# Minibinder substitutions against L-rhamnose mutarotase

The target was L-rhamnose mutarotase from Alcaligenaceae.

Target sequence: MKTCMMLDLKDDEQLIQEYECWHRQVWPEVQAQFSEYGVLSIDIYRLGTRLCMVMETDDTCFDAAAFKQAQLSNSRVQEWERLMWCFQAPTPWTPEGEKWVEAHCIYQFSAEY

Starting binder sequence: SIAGLSLEEAVARVEAYIEKNRVSAEGAREILEAFRAMWRVVEAGGSPEEYERHYARLSELLRKYIGSFDDRFEILPLISARAAQ

The two are predicted to dock like this:
């Protein structure tokens, strides 16, 4: 299953550059947890101060609640999340206390052969 | 990977970049103070607010004294380079 998640960045050109550079060396412990819980791929796109994260998950084994709990209980992942918040900001639609917000999918096309 | 450094090993690497960039004695003191403060926040697992405040301070000082983005980004990841325990 593919989901699109939204988040903003602080409007500071230098912090934006640092944010992108931090993603060239995402910590192995963070990536290991993605693999362990059935995350097949993550792509993060930026346009100005808005981010779009596309996450693909294995429908046969991915459990969003279990994944969330695993992230909360992993101290290295939590260090990464605290560091990332140095650059990140809520969108106008982000509920209080949340970060990434799922965008509503309004159209899909698949080329079947 | 830069994981597995003691604080003083990380400081020594920061000092090498301070020297490379010919940072004044005043700038060196400010950067090292901010780096040590941020290191302690990471080590203690500080609040999101503490991370944000200390990171911003360190980044601002680096921008003030070091013109090279590449050199600034050789320093910044050292904040998370500590050895386990």
């Amino acid at each position: 299953m593919k989901t699109c998640m939204m988040l903003d960045l602080k409007d500071d050109e230098q912090l934006i550059q640092e944010y992108e550079c931090w993603h060239r060396q995402v910590w192995p412990e963070v990536q290991a947890q993605f693999s362990e819980y059935g995350v097949l791929s993550i792509d993060i796109y930026r346009l100005g101060t808005r981010l779009c994260m596309v996450m693909e998950t294995d429908d046969t084994c991915f459990d969003a609640a279990a994944f969330k709990q695993a992230q909360l209980s992993n101290s290295r992942v939590q260090e990464w999340e605290r560091l990332m918040w140095c650059f990140q900001a809520p969108t106008p639609w982000t509920p209080e206390g949340e970060k990434w917000v799922e965008a509503h999918c309004i159209y899909q096309f698949s080329a079947e052969y | 990977s830069i994981a597995g450094l003691s604080l003083e090993e990380a400081v020594a690497r920061v000092e090498a970049y301070i020297e490379k960039n010919r940072v004044s004695a005043e700038g060196a003191r400010e950067i090292l103070e901010a780096f040590r403060a941020m290191w302690r926040v990471v080590e203690a697992g500080g609040s999101p607010e503490e991370y944000e405040r200390h990171y911003a301070r360190l980044s601002e000082l680096l921008r003030k004294y070091i013109g090279s983005f590449d050199d600034r980004f050789e320093i910044l990841p050292l904040i998370s380079a500590r050895a386990a325990q």

All structures and binding outcomes described here were computed predictions, and none came from an experiment.

## 1. L76N and I79M

The starting design served as the current lead. L76N and I79M altered binder helix 4, where L76 lay against target E18 and I79 against target W22. The candidate was predicted to weaken binding greatly and had no reliable docked structure. Either substitution may have disrupted the helix's nonpolar face.

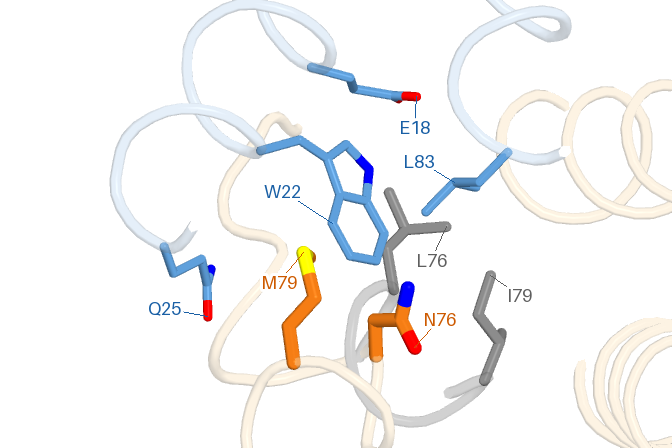
L76N and I79M overlaid on the lead's pose near target E18, W22, Q25 and L83, with old side chains gray, new ones orange and target residues blue. Dashes in these pictures mark polar contacts in a single prediction; a bond that most other predictions lack is treated as absent in the text.

## 2. S47Y and F69Y

S47Y changed a loop serine that grazed target R82, and F69Y a helix 4 ring resting on target Q14, Q17, E18 and C21. Predicted binding weakened sharply. Y47 found no stable partner, while Y69 hydrogen-bonded to the target's Q17 backbone and packed only against C21. Binder L76 also left target E18, so lost packing may have outweighed new hydrogen bonds.

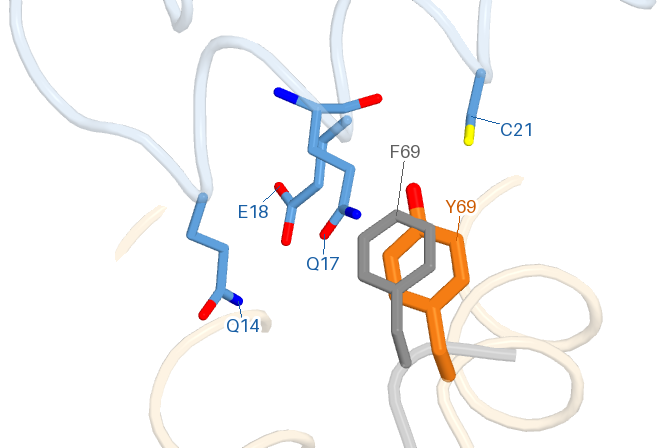
F69Y beside target Q14, Q17, E18 and C21.

## 3. E52Q and S80I

E52Q removed a helix 3 charge paired with target K10, and S80I replaced a helix 4 serine touching target W27. Predicted binding was essentially unchanged, and neither substitution was kept. Q52 hydrogen-bonded to target K10 and contacted W85 and C86, while I80 reached target W22 as well as W27. The salt bridge appeared dispensable, although added packing could have masked its loss.

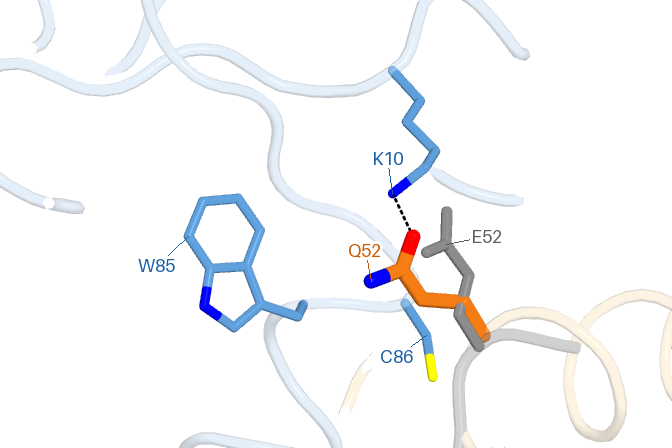
E52Q with target K10, W85 and C86.

## 4. L76N and R82D

L76N again replaced the leucine against target E18. R82D reversed the charge of a binder loop arginine that paired with target E79 but lay near the like-charged target R76. A large weakening of binding was predicted, with no dependable pose. Both candidates containing N76 had fared this way, casting suspicion on asparagine, though repulsion between D82 and target E79 was also plausible.

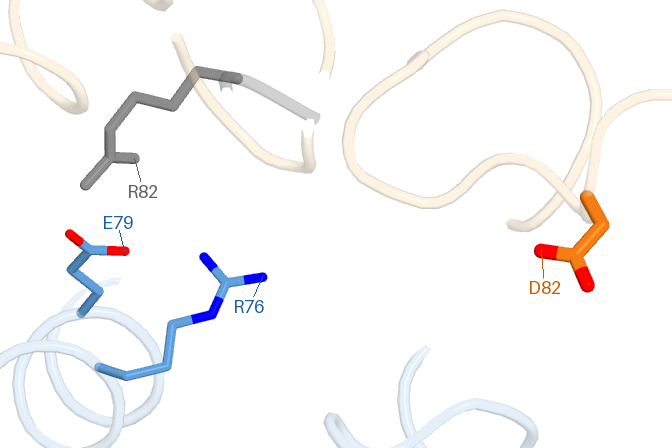
R82D superimposed on the lead's pose near target R76 and E79.

## 5. F69K

F69K put lysine in place of the ring spanning target Q14, Q17, E18 and C21. It was predicted to weaken binding. K69 only brushed target Q17, and binder F73 lost its contact with target W22. A flexible, charged chain probably could not cover this stretch of target helix as a flat ring did.

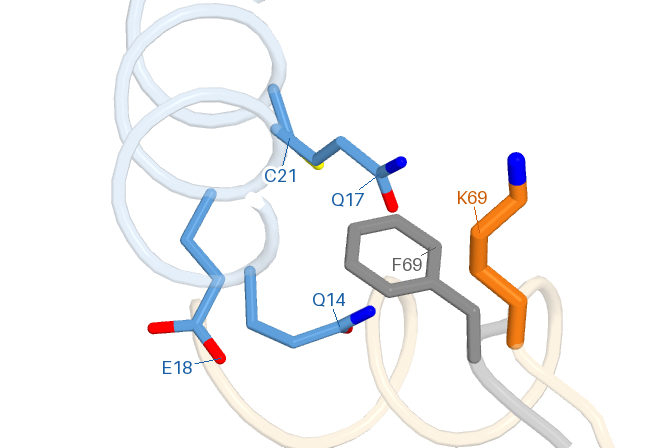
F69K alongside target Q14, Q17, E18 and C21.

## 6. Y51L and S80I

Y51L replaced a helix 3 tyrosine lying on target R82 and L83, and S80I again changed the serine at target W27. Together they were predicted to weaken binding severely, and the complex could not be modelled with confidence. Because I80 had been tolerated in candidate 3, loss of the aromatic ring at position 51 was the likelier cause.

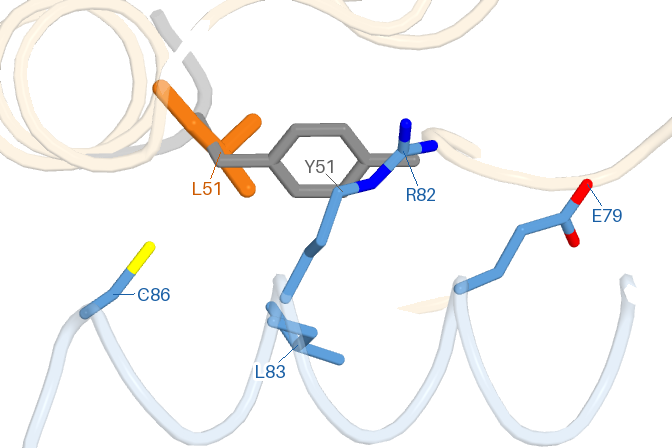
Y51L near target E79, R82, L83 and C86.

## 7. R63G and F73L

R63G removed a helix 3 side chain resting on target Q14, while F73L replaced a helix 4 ring contacting target E18, C21 and W22. Binding was predicted to be much weaker, and no convincing pose emerged. Glycine may have loosened its helix and leucine may have underfilled the ring's site, but their effects were not separated.

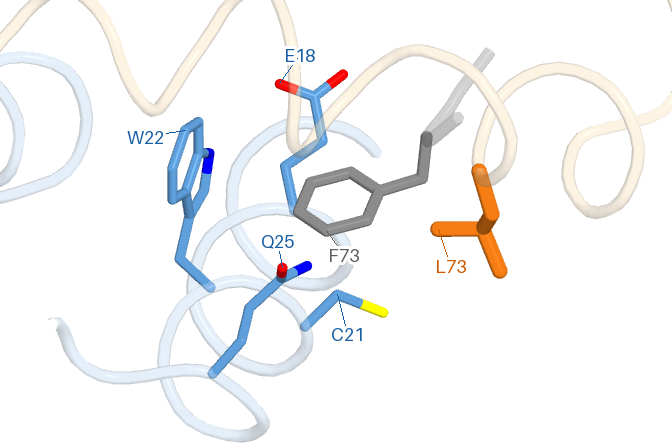
F73L placed on the lead's pose beside target E18, C21, W22 and Q25.

## 8. S80P

S80P introduced proline late in helix 4, where serine touched target W27. This single substitution was predicted to weaken binding drastically and left the docking uncertain. Proline lacks a backbone amide hydrogen and probably distorted the end of the helix, where bulk alone, as in I80, had been tolerated.

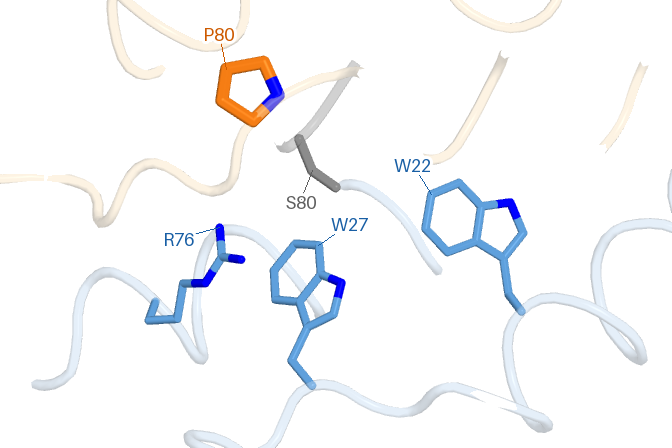
S80P overlaid on the lead's pose near target W22, W27 and R76.

## 9. Y51W and F73Y

Y51W enlarged the ring on target R82 and L83, and F73Y added a hydroxyl to the ring on target E18, C21 and W22. The prediction showed little change in binding, so the current lead stood. W51 additionally reached target E79, whereas Y73 hydrogen-bonded to the target's C21 backbone and packed on that residue alone. Both positions seemed to accept another aromatic residue, although gains and losses may have cancelled.

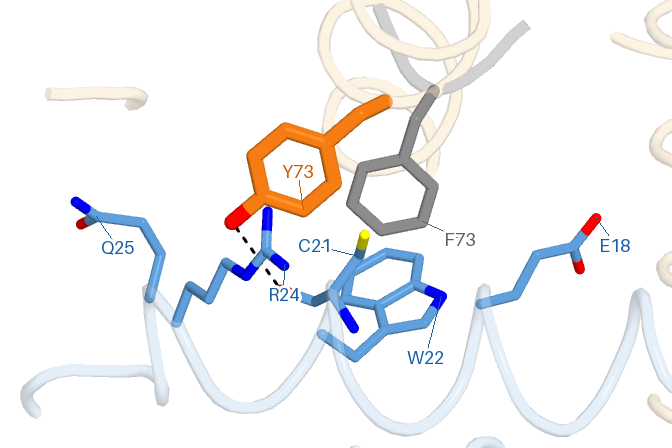
F73Y with target E18, C21, W22, R24 and Q25.

## 10. E52Y and L76M

E52Y replaced the glutamate paired with target K10, and L76M the leucine against target E18. The pair was predicted to strengthen binding and became the current lead. Y52 packed against target K10 and C86, while M76 only skimmed target E18 and W22. A ring lying along the lysine's hydrocarbon chain may have offered more than the salt bridge, though neither substitution was tested alone.

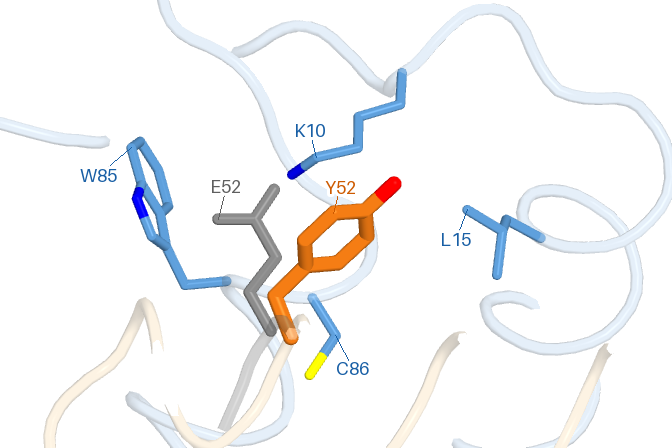
E52Y beside target K10, L15, W85 and C86.

## 11. Y52E and Q85I

Y52E returned glutamate in place of the ring on target K10 and C86, and Q85I changed the binder's last residue, which grazed target S75. Predicted binding weakened substantially. E52 regained its salt bridge to target K10, and I85 made no lasting contact. This supported a role for the tyrosine, although I85 could have contributed to the decline.

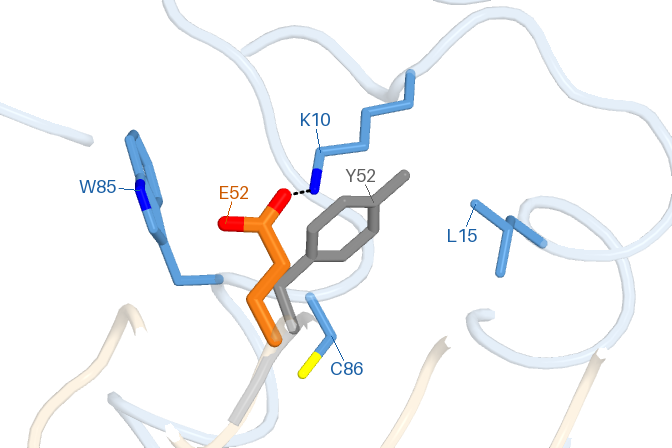
Y52E near target K10, L15, W85 and C86.

## 12. M76L and P77K

M76L restored leucine where methionine had skimmed target E18 and W22, and P77K replaced a helix 4 proline lying on target W22 and Q25. Binding was predicted to strengthen, making this the current lead. L76 again packed against target E18, and K77 retained the W22 contact while hydrogen-bonding to Q25. These contacts, or a more regular helix without proline, may have outweighed the loss of binder G46's hydrogen bond to target R82 and binder Y55's packing on target W22.

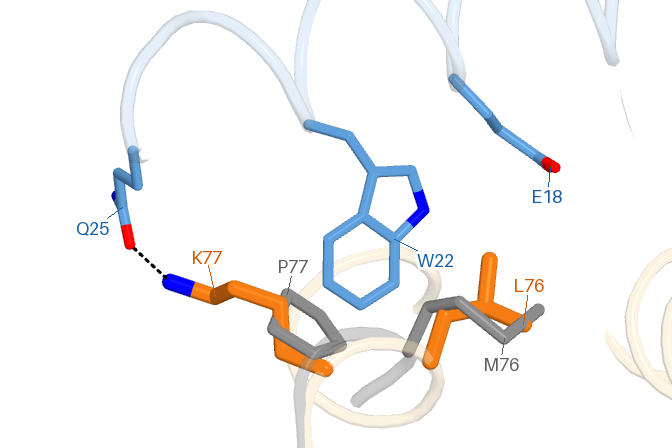
P77K and M76L with target E18, W22 and Q25.

## 13. Y55I and R82Y

Y55I replaced a helix 3 tyrosine that contacted target L15, E18, L83, C86 and F87 and hydrogen-bonded to E18 and W22. R82Y changed a binder arginine by then only brushing target E79. The candidate was predicted to bind far more weakly and yielded no trustworthy pose. Y55I was the likelier cause, since isoleucine offered neither the ring's reach nor its hydroxyl.

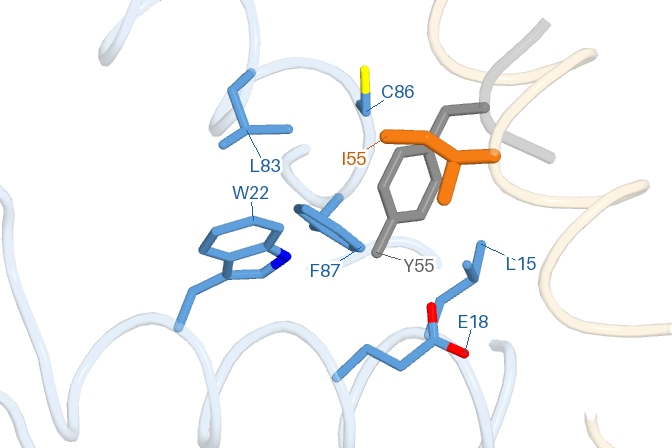
Y55I among target L15, E18, W22, L83, C86 and F87.

## 14. R63H and L76F

R63H and L76F placed rings where arginine had touched target Q14 and leucine had touched target E18. Predicted binding weakened considerably. Both new residues kept those partners, but binder Y51 lost target L83 and binder F69 lost target E18. Bulkier rings may have shifted the helices, though the contacts did not clearly explain so large a decline.

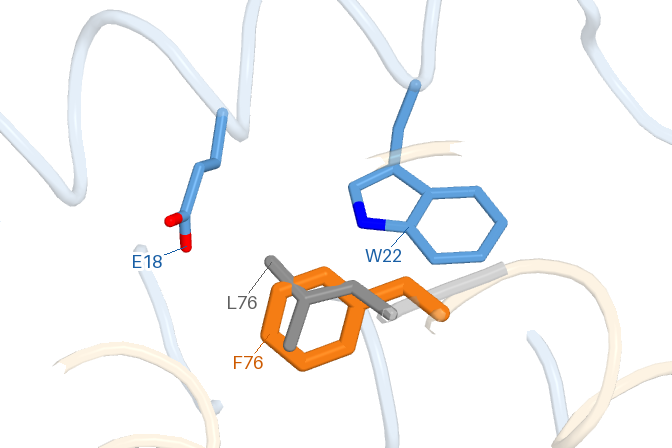
L76F beside target E18 and W22.

## 15. F73L

F73L, this time alone, replaced the ring against target E18, C21 and W22. It was predicted to weaken binding markedly. L73 reached only target C21. Since Y73 had been tolerated with similarly narrowed packing, aromatic size or the tyrosine's compensating hydrogen bond probably mattered.

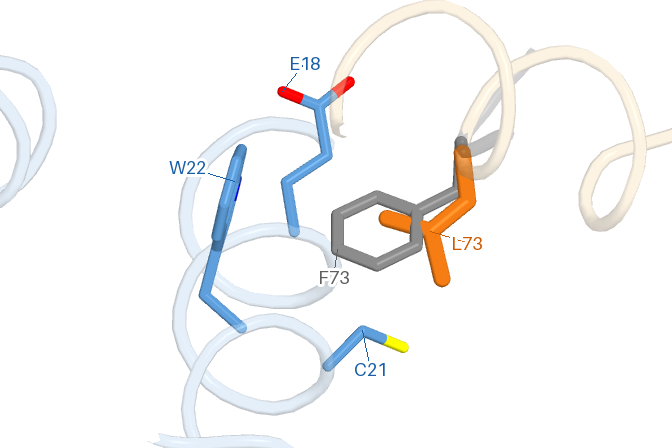
F73L with target E18, C21 and W22.

## 16. F69I and F73W

F69I replaced the ring then on target Q17, E18 and C21, and F73W enlarged its neighbor on target E18, C21 and W22. Weaker binding was predicted. I69 touched only target Q17, while W73 contacted target C21 and Q25 and hydrogen-bonded to the C21 backbone. Binder K77 also left target W22, and binder V42 left target E79. Reduced coverage of target E18 and W22 may have been responsible.

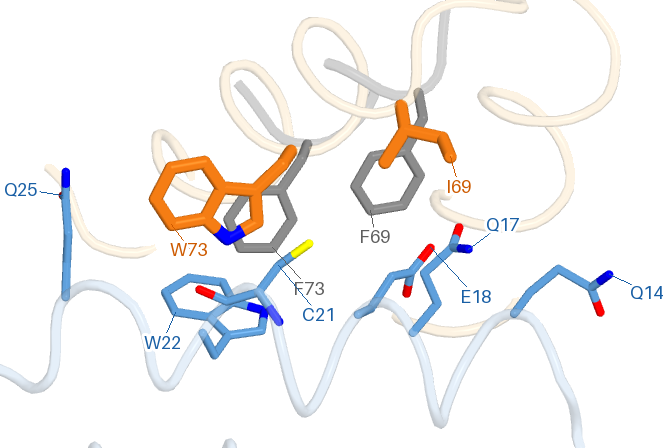
F73W and F69I near target Q14, Q17, E18, C21, W22 and Q25.

## 17. P48E

P48E changed a proline at the start of helix 3 that by then made only glancing contact with target W85. The substitution was predicted to strengthen binding and was retained. E48 packed against target W85 and formed a salt bridge with K99, and binder Y51 also reached W85. Glutamate probably suited this site by combining a chain that could lie on tryptophan with a charge complementary to lysine.

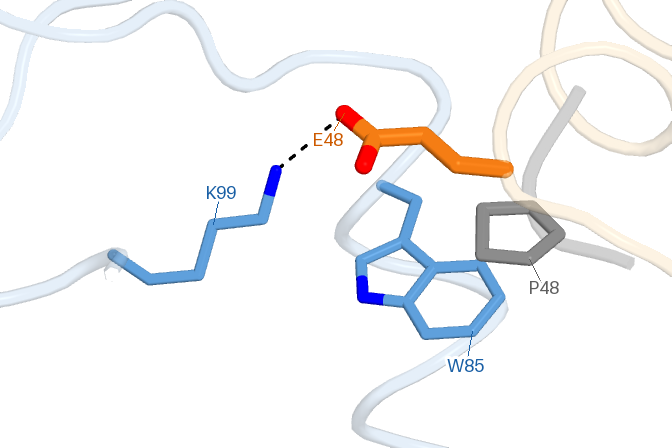
P48E with target W85 and K99.

## Final design and target preferences

The best design, candidate 17, carried P48E, E52Y and P77K. It had a confidently modelled interface and was predicted to bind much more strongly than the starting design.

Final binder sequence: SIAGLSLEEAVARVEAYIEKNRVSAEGAREILEAFRAMWRVVEAGGSEEEYYRHYARLSELLRKYIGSFDDRFEILKLISARAAQ

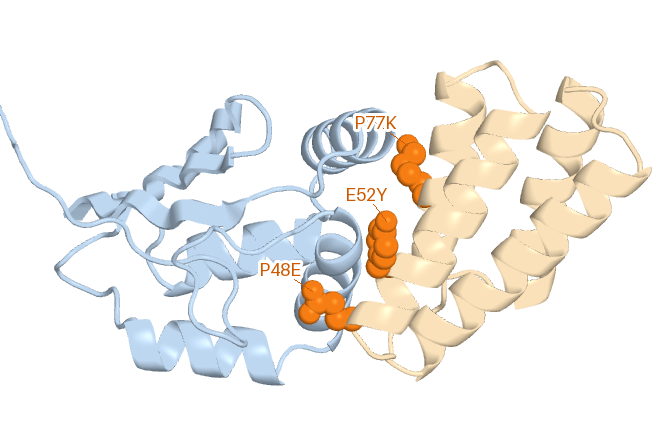
The final complex, with the target pale blue, the binder pale orange and side chains differing from the start as orange spheres.

The predictions favored an aromatic core on binder helices 3 and 4. Y55 contacted the target's nonpolar L15, L83, C86 and F87 and hydrogen-bonded to E18 and W22. Tyrosine or tryptophan suited position 51 against target R82 and L83, and tyrosine suited position 52 against target K10 and C86. Phenylalanines at 69 and 73, with leucine at 76, covered the target helix around E18 and C21.

At the edges, the predictions favored long, charged side chains with matching partners: E48 for target W85 and K99, and K77 for target W22 and Q25. The clearest substitutions to avoid were lysine at 69, leucine at 73 and proline at 80. Paired substitutions also argued, less directly, against aliphatic residues at 51, 55 or 69, asparagine or phenylalanine at 76, and replacing binder R63.